# Editing a nanobody against ribosomal protein bS20

A phenylalanine was the only aromatic residue at the binding site on bS20, a small ribosomal subunit protein from Synechococcus sp. Around it lay helical faces of mixed charged and nonpolar character, together with loop residues and the C-terminal tail. The binder was a 122-residue nanobody (VHH).

Target sequence: MANNKSSKKRVEIGERNRLQNKAYKSALRTLMKRCFTACSAYIEAPGDEAKTTLTTSLNAAFSKIDKAVKRGVMHRNAGAHQKSRLSIAVKRAIEPSVS

Starting nanobody: QVQLQESGGGSVQPGGSLTLSCAASGYAPDPLYTGWFRQAPGKENEGVAAIYIKSGRTTYADSVKGRFTISRDNAKDTVYLRMNSLKPEDTAIYYCASLRFDPEREEYYTYWGQGTQVTVSS

The predicted pose of the binder on its target:
Amino acid sequence: MANNKSSKKRVEIGERNRLQNKAYKSALRTLMKRCFTACSAYIEAPGDEAKTTLTTSLNAAFSKIDKAVKRGVMHRNAGAHQKSRLSIAVKRAIEPSVS
Amino acid sequence: QVQLQESGGGSVQPGGSLTLSCAASGYAPDPLYTGWFRQAPGKENEGVAAIYIKSGRTTYADSVKGRFTISRDNAKDTVYLRMNSLKPEDTAIYYCASLRFDPEREEYYTYWGQGTQVTVSS
């Protein structure tokens, strides 16, 4: 058995890390949803304001993914996958379906 | 699961008219857009017209502007392509397609019909 002092410290560190990771994942989920919402809005009504909203949300989501990977909350390959999902959605939204 | 069914294709003489229908069935939220695409023998798939459901915005390929009109029946999940002043170069298989967003999966899906033949010949 671990001694009480070492075991208590390990539990406290583990709980702090779990809470921080949960906060990161929740924030990323919100930023990704915002980006997908901006993509759909751009598809429905293209324009400079809609494009700025889309670009701003994409950059915010990318930044959060990079920080999550750096902190070890997300594996590097999982981060690349999420960036790819966002990039594909943005490309679809910006490229015309009928010209 | 969304299914799209085209109807209204056929053969007409140059200058004639046809109206294509695209009926959606199955459970799903409204699409972002529904559009018509066509593929002539030996050519790539070409976008023809689209209607964006929330905004009501419509778009057309240059080759069909002024001749084709896309519209939607508000009471039914059905999109129409009215084709006037048809030309031999309009001969193709016409497909309807809908772009939908699944918010749970956070993915875009394009649903395609099976296609309907339009032939314009003398």

All structures and binding effects described here were computed, and none was measured. Residues are numbered sequentially along each chain, without an antibody numbering scheme. Each trial applied an edit to the baseline, the best design up to that point.

## Trial 1: p.Ile53Ser

Binder Ile53, in CDR2, only grazed target Glu44. There was reason to expect that serine would leave binding about as strong as before. Ser53 remained equally peripheral, although binder Ser55 lost its hydrogen bond to the Glu44 backbone. The position seemed to contribute little, and the edit was not kept.

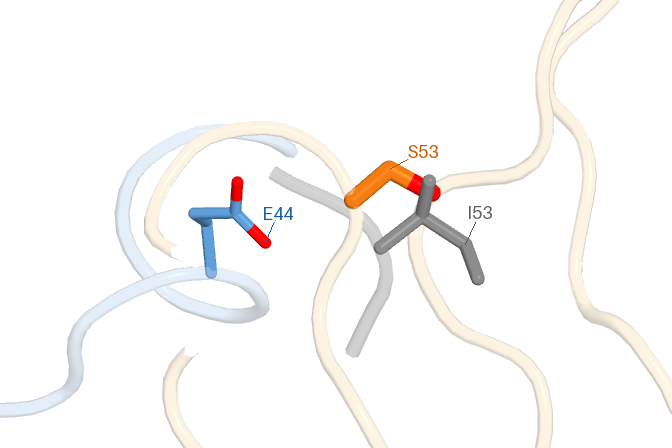
The p.Ile53Ser edit near Glu44, with the old side chain in gray, the new one in orange and target residues in blue. Only one of the repeated predictions is pictured each time, with dashes for its possible hydrogen bonds; a bond that most other predictions lack is treated as absent in the text.

## Trial 2: p.Tyr33Arg

Binder Tyr33, in CDR1, rested against target Ile43 and Ser97. For the arginine variant, predicted affinity declined. Arg33 touched and hydrogen-bonded to Ser97 but left Ile43, while binder Leu32 and Leu99 lost their packing on target Ile43 and Arg92, respectively. The new polar bond apparently did not repay that loss, and tyrosine stayed.

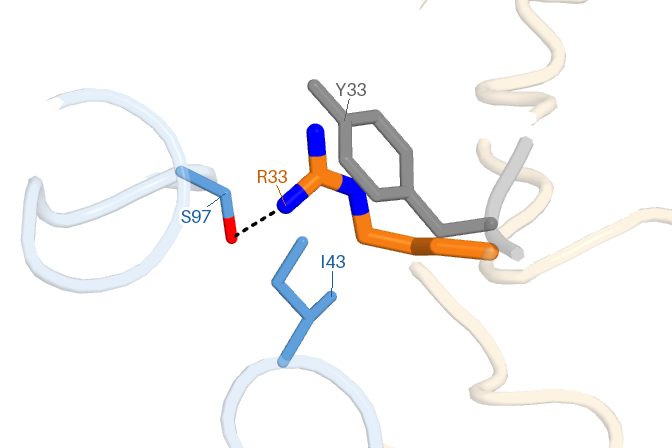
The p.Tyr33Arg edit with target Ile43 and Ser97.

## Trial 3: p.Ser55Lys

Binder Ser55, in CDR2, hydrogen-bonded to both the backbone and side chain of target Glu44. The lysine variant was predicted to bind about as avidly as the baseline. Lys55 made no lasting target contact, despite the nearby negative charge, and binder Tyr52 slipped off Glu44. The serine's bonds therefore looked dispensable, but the baseline stood.

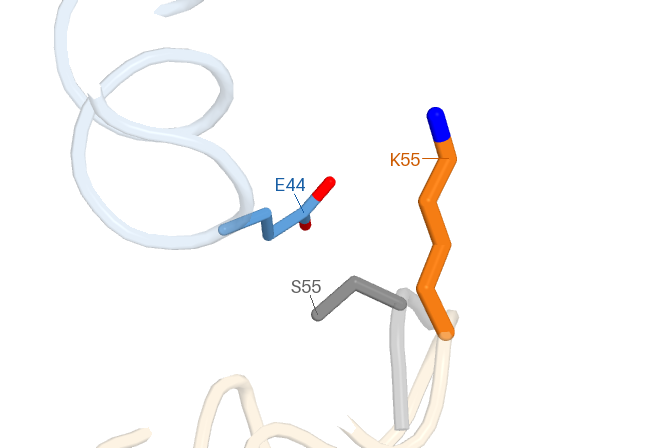
The p.Ser55Lys edit with target Glu44.

## Trial 4: p.Arg57Val

Binder Arg57, in CDR2, hydrogen-bonded to the backbone of target Ile43 and Glu44 and lay against Pro46. With valine in its place, computed affinity fell sharply. The complex could not be modelled reliably. Valine probably lacked the reach and the donor groups to engage the carbonyls at this helix end, and arginine was retained.

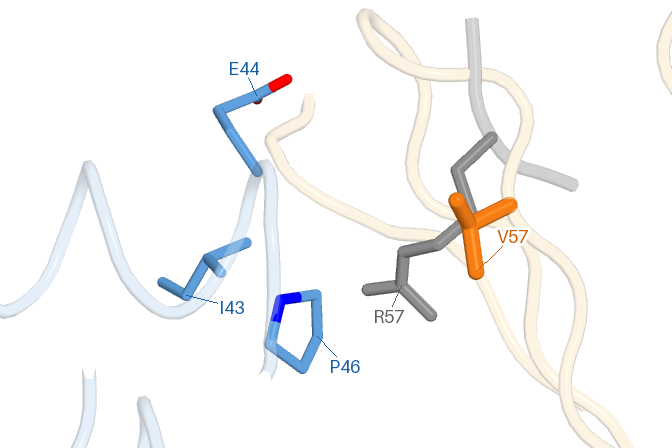
The p.Arg57Val edit with target Ile43, Glu44 and Pro46.

## Trial 5: p.Glu106Ile

Binder Glu106, in CDR3, packed against target Phe36 and held Arg85 through a salt bridge and a backbone hydrogen bond. With isoleucine there, binding was expected to increase relative to the baseline.

Ile106 kept the Phe36 contact and the backbone bond, and also reached target Arg29 and Lys33. Binder Glu107 took over the salt bridge to Arg85, and framework Phe37 met target Ser97. Binder Tyr108 packed onto Phe36 while leaving Ile43 and Arg92. The long hydrocarbon stems of arginine and lysine likely formed a nonpolar patch with Phe36, which isoleucine could cover while its neighbour supplied the charge. This variant became the baseline.

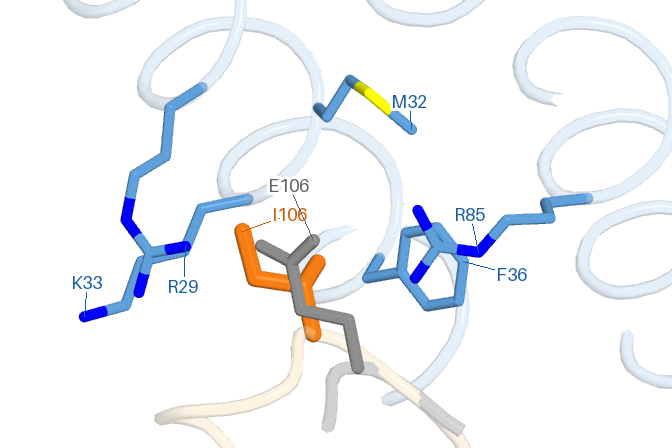
The p.Glu106Ile edit with target Arg29, Met32, Lys33, Phe36 and Arg85.

## Trial 6: p.Tyr33Arg

In the Ile106 background, binder Tyr33 hydrogen-bonded to target Ser97. The predicted effect of arginine was a decrease in binding. Arg33 preserved that bond, but binder Phe37 lost contact with Ser97. The ring thus seemed to offer more than a hydrogen bond, perhaps by supporting nearby packing, and the edit was dropped.

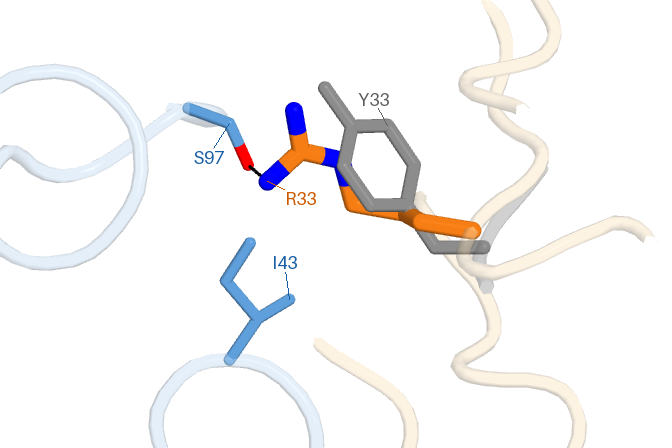
The p.Tyr33Arg edit with target Ile43 and Ser97.

## Trial 7: p.Ala50Tyr

Binder Ala50, in CDR2, made only glancing contact with target Val98. There was reason to expect much weaker binding with tyrosine. No dependable arrangement of the complex emerged. The large ring may have crowded the target's tail or the binder's own side chains, and alanine remained.

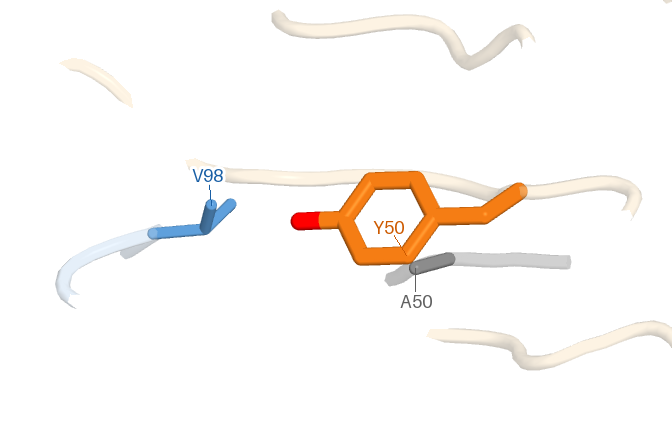
The p.Ala50Tyr edit with target Val98.

## Trial 8: p.Ile106Trp

Binder Ile106 packed against target Arg29, Lys33 and Phe36, with a backbone bond to Arg85. For the tryptophan variant, predicted affinity declined steeply. Its position on the target was uncertain. Nonpolar character alone seemed insufficient, since the indole was plausibly too bulky for this patch. Isoleucine was kept.

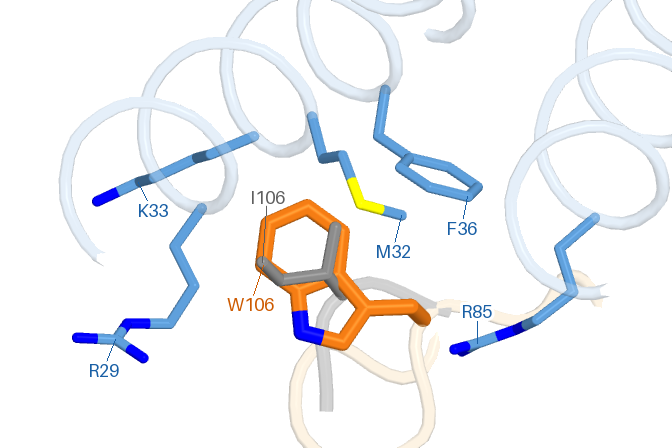
The p.Ile106Trp edit with target Arg29, Met32, Lys33, Phe36 and Arg85.

## Trial 9: p.Ser55Thr

Binder Ser55 still hydrogen-bonded to the backbone and side chain of target Glu44. The threonine variant was predicted to bind more avidly than the baseline.

Thr55 kept the bond to the Glu44 backbone and packed against that residue, giving up the other bonds. Binder Lys54 lost its backbone bond to Glu44, and binder Tyr108 regained target Arg92 while leaving Cys39. As with lysine, shedding hydrogen bonds here appeared to cost little, and threonine's added methyl group may have supplied a closer fit. The edit joined Ile106 in the baseline.

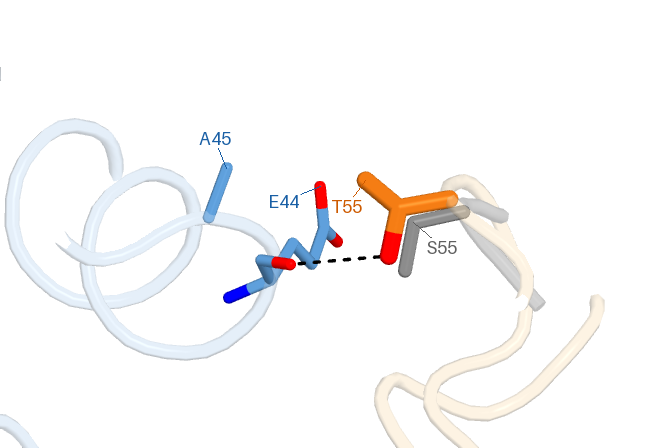
The p.Ser55Thr edit with target Glu44 and Ala45.

## Trial 10: p.Ile106Glu

Binder Ile106 now covered target Met32 as well as Arg29, Lys33 and Phe36. On restoring the original glutamate, computed affinity decreased greatly. Glu106 recovered its salt bridge to Arg85 but packed only on Phe36. Binder Glu107 lost its own bridge, Glu104 lost a backbone bond to target Arg29, and Tyr108 moved from Phe36 to Ile43. The reversal supported the inference that compact nonpolar packing suited this position better than charge, and Ile106 stayed.

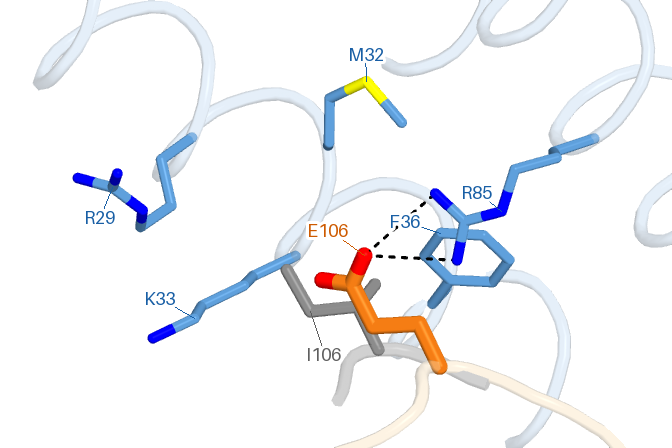
The p.Ile106Glu edit with target Arg29, Met32, Lys33, Phe36 and Arg85.

## Trial 11: p.Pro103Ile

Binder Pro103, in CDR3, brushed target Arg29 and Lys33. With isoleucine, binding was expected to stay roughly level with the baseline. Ile103 settled against Lys33, but this contact at the rim probably buried too little surface to matter. The edit was not carried forward.

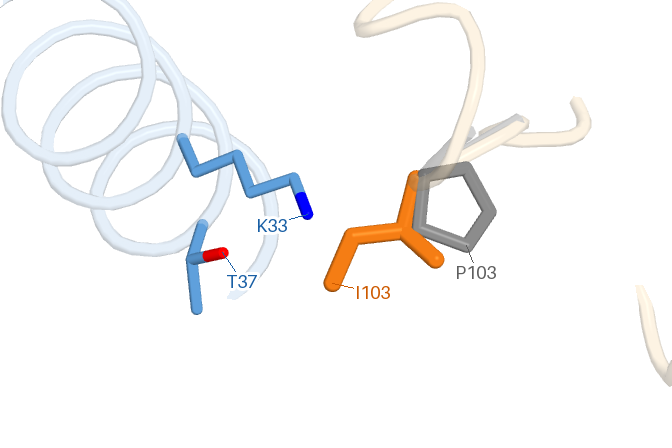
The p.Pro103Ile edit with target Lys33 and Thr37.

## Trial 12: p.Arg57Leu

Binder Arg57 hydrogen-bonded to the backbone of target Ile43 and packed against Pro46. The predicted effect of leucine was a large decrease in binding. The model gave no trustworthy complex. Although longer than valine, leucine likewise had no side-chain donor, which suggested that nonpolar bulk could not stand in for arginine. The baseline was unchanged.

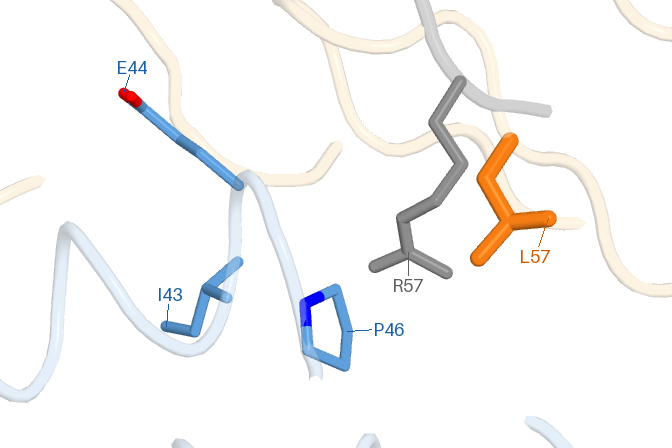
The p.Arg57Leu edit with target Ile43, Glu44 and Pro46.

## Trial 13: p.Tyr33Arg

With Thr55 and Ile106 both present, binder Tyr33 still hydrogen-bonded to target Ser97. There was reason to expect that arginine would weaken binding considerably. This time Arg33 held no stable target contact, and new hydrogen bonds from binder Lys54 and Thr55 to target Glu44 did not compensate. Across the backgrounds tested, the rigid ring appeared to fit better than a flexible, charged chain, and tyrosine stayed.

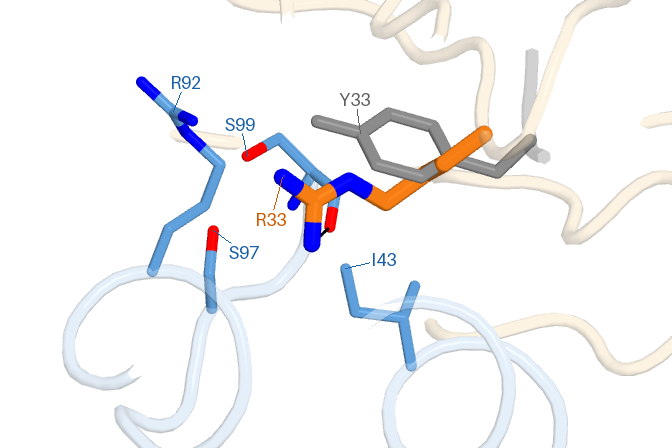
The p.Tyr33Arg edit with target Ile43, Arg92, Ser97 and Ser99.

## Trial 14: p.Leu99Pro

Binder Leu99, near the start of CDR3, lay against target Arg92. For the proline variant, predicted affinity dropped markedly. The binder could not be placed with confidence. Proline may have both removed the packing and distorted the backbone leading into the loop, so the cause remained ambiguous. Leucine was retained.

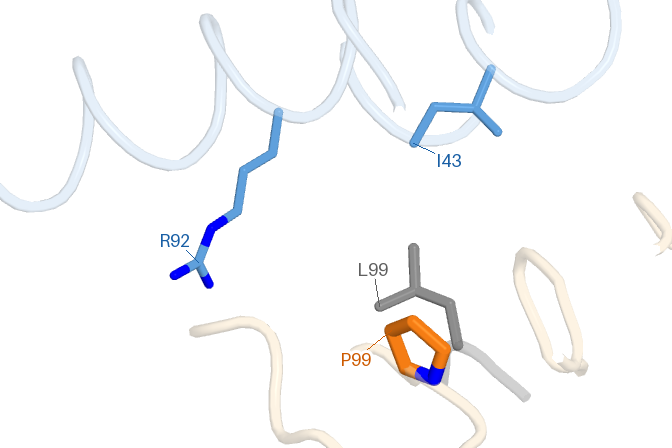
The p.Leu99Pro edit with target Ile43 and Arg92.

## Trial 15: p.Leu32Met

Binder Leu32, in CDR1, packed against target Ser40 and Glu44. The methionine variant was predicted to bind far less avidly than the baseline. No reliable binding mode was found, and the edit was discarded. Leucine's branched shape may have mattered, but the contacts did not explain so large an effect from so conservative an edit.

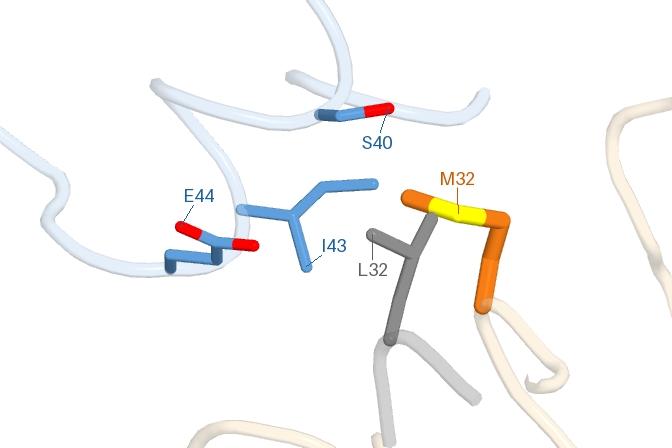
The p.Leu32Met edit with target Ser40, Ile43 and Glu44.

## Trial 16: p.Tyr108Phe

Binder Tyr108, in CDR3, packed against target Phe36, Ala89 and Arg92, and hydrogen-bonded to the Phe36 backbone and to Ser40. After removal of its hydroxyl, computed affinity roughly held. Phe108 lost the hydrogen bonds and the Arg92 contact, but stayed on Phe36 and Ala89 and added Cys39. The ring probably supplied most of this residue's value. With no clear gain, tyrosine remained.

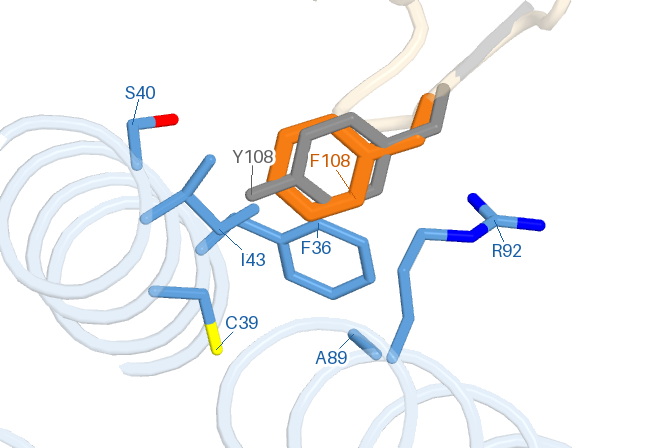
The p.Tyr108Phe edit with target Phe36, Cys39, Ser40, Ile43, Ala89 and Arg92.

## Trial 17: p.Arg105Pro

Binder Arg105, in CDR3, scarcely reached target Arg85. With proline there, binding was expected to fall well below the baseline. The modelled complex was unreliable. Lost contacts could hardly account for this, so proline may instead have bent the backbone that presented Ile106 and Glu107. The edit was not adopted.

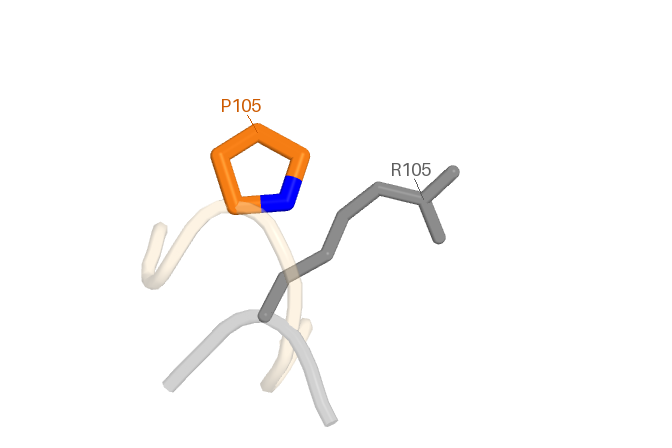
The p.Arg105Pro variant laid onto the earlier design's pose, with no target residue close enough to be drawn.

## Trial 18: p.Arg57Ser

Binder Arg57 still bonded to the backbone of target Ile43 and rested on Pro46. The predicted effect of serine was a steep loss of binding. Again no credible complex was obtained. Serine could donate a hydrogen bond but was presumably too short. Together with valine and leucine, this suggested a need for both length and a donor, and arginine stayed.

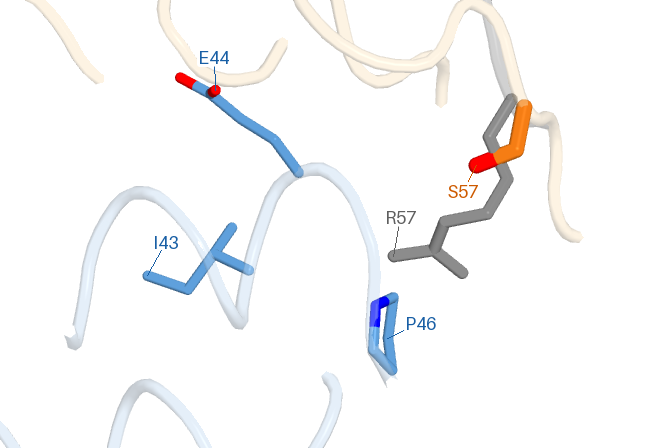
The p.Arg57Ser variant laid onto the earlier design's pose, with target Ile43, Glu44 and Pro46.

## Trial 19: p.Phe101Leu

Binder Phe101, in CDR3, packed against target Phe36. There was reason to expect that leucine would make binding much weaker. The docking of this variant was left unresolved. A smaller aliphatic side chain probably could not reproduce the broad contact between the aromatic rings, and phenylalanine was kept.

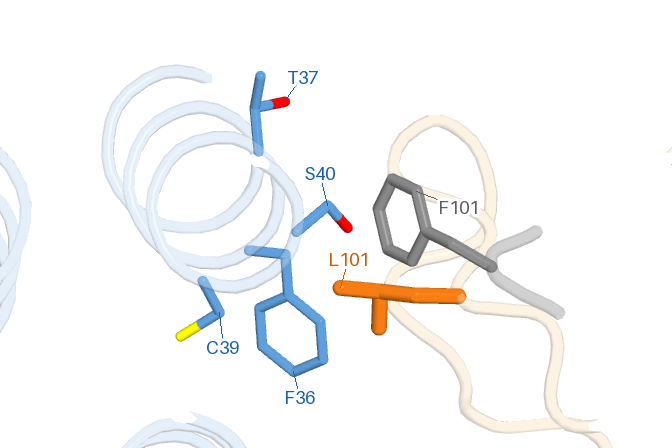
The p.Phe101Leu edit with target Phe36, Thr37, Cys39 and Ser40.

## The resulting design

The best design carried p.Ser55Thr + p.Glu106Ile. It was predicted to bind far better than the starting nanobody, although its modelled interface was only moderately confident.

Final sequence: QVQLQESGGGSVQPGGSLTLSCAASGYAPDPLYTGWFRQAPGKENEGVAAIYIKTGRTTYADSVKGRFTISRDNAKDTVYLRMNSLKPEDTAIYYCASLRFDPERIEYYTYWGQGTQVTVSS

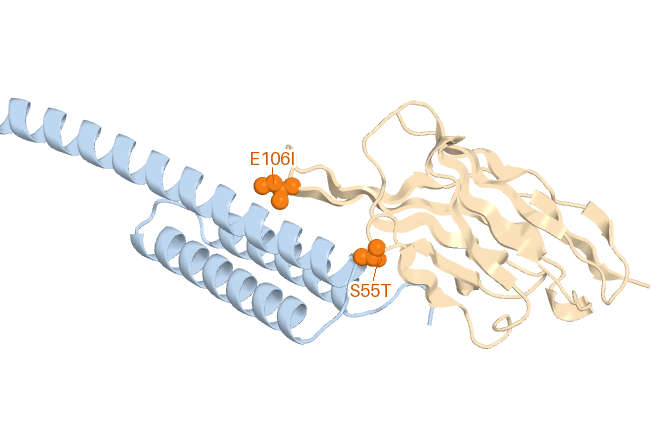
The whole final complex, with the target in pale blue, the binder in pale orange and the side chains changed by p.Ser55Thr + p.Glu106Ile as orange spheres.

## What the target asked of a binder

The predictions favored enclosing target Phe36 with CDR3, using aromatic rings at binder positions 101 and 108, where the Tyr108 hydroxyl appeared optional. At binder position 106, they favored a compact, branched nonpolar side chain across target Arg29, Met32, Lys33 and Phe36, with binder Glu107 pairing with target Arg85.

Around target Ile43 to Pro46, they favored the long hydrogen-bond donor of binder Arg57 and a threonine at position 55. Binder Leu32, Tyr33 and Leu99 were best preserved against target Ser40 and Glu44, Ser97, and Arg92, respectively. Binder positions 53 and 103 tolerated their edits without benefit.

The predictions disfavored large rings at binder positions 50 and 106, glutamate at 106, arginine at 33, methionine at 32, leucine at 101, short or nonpolar replacements at 57, and proline at 99 or 105. On the whole, they rewarded well-fitted packing more than additional polar bonds.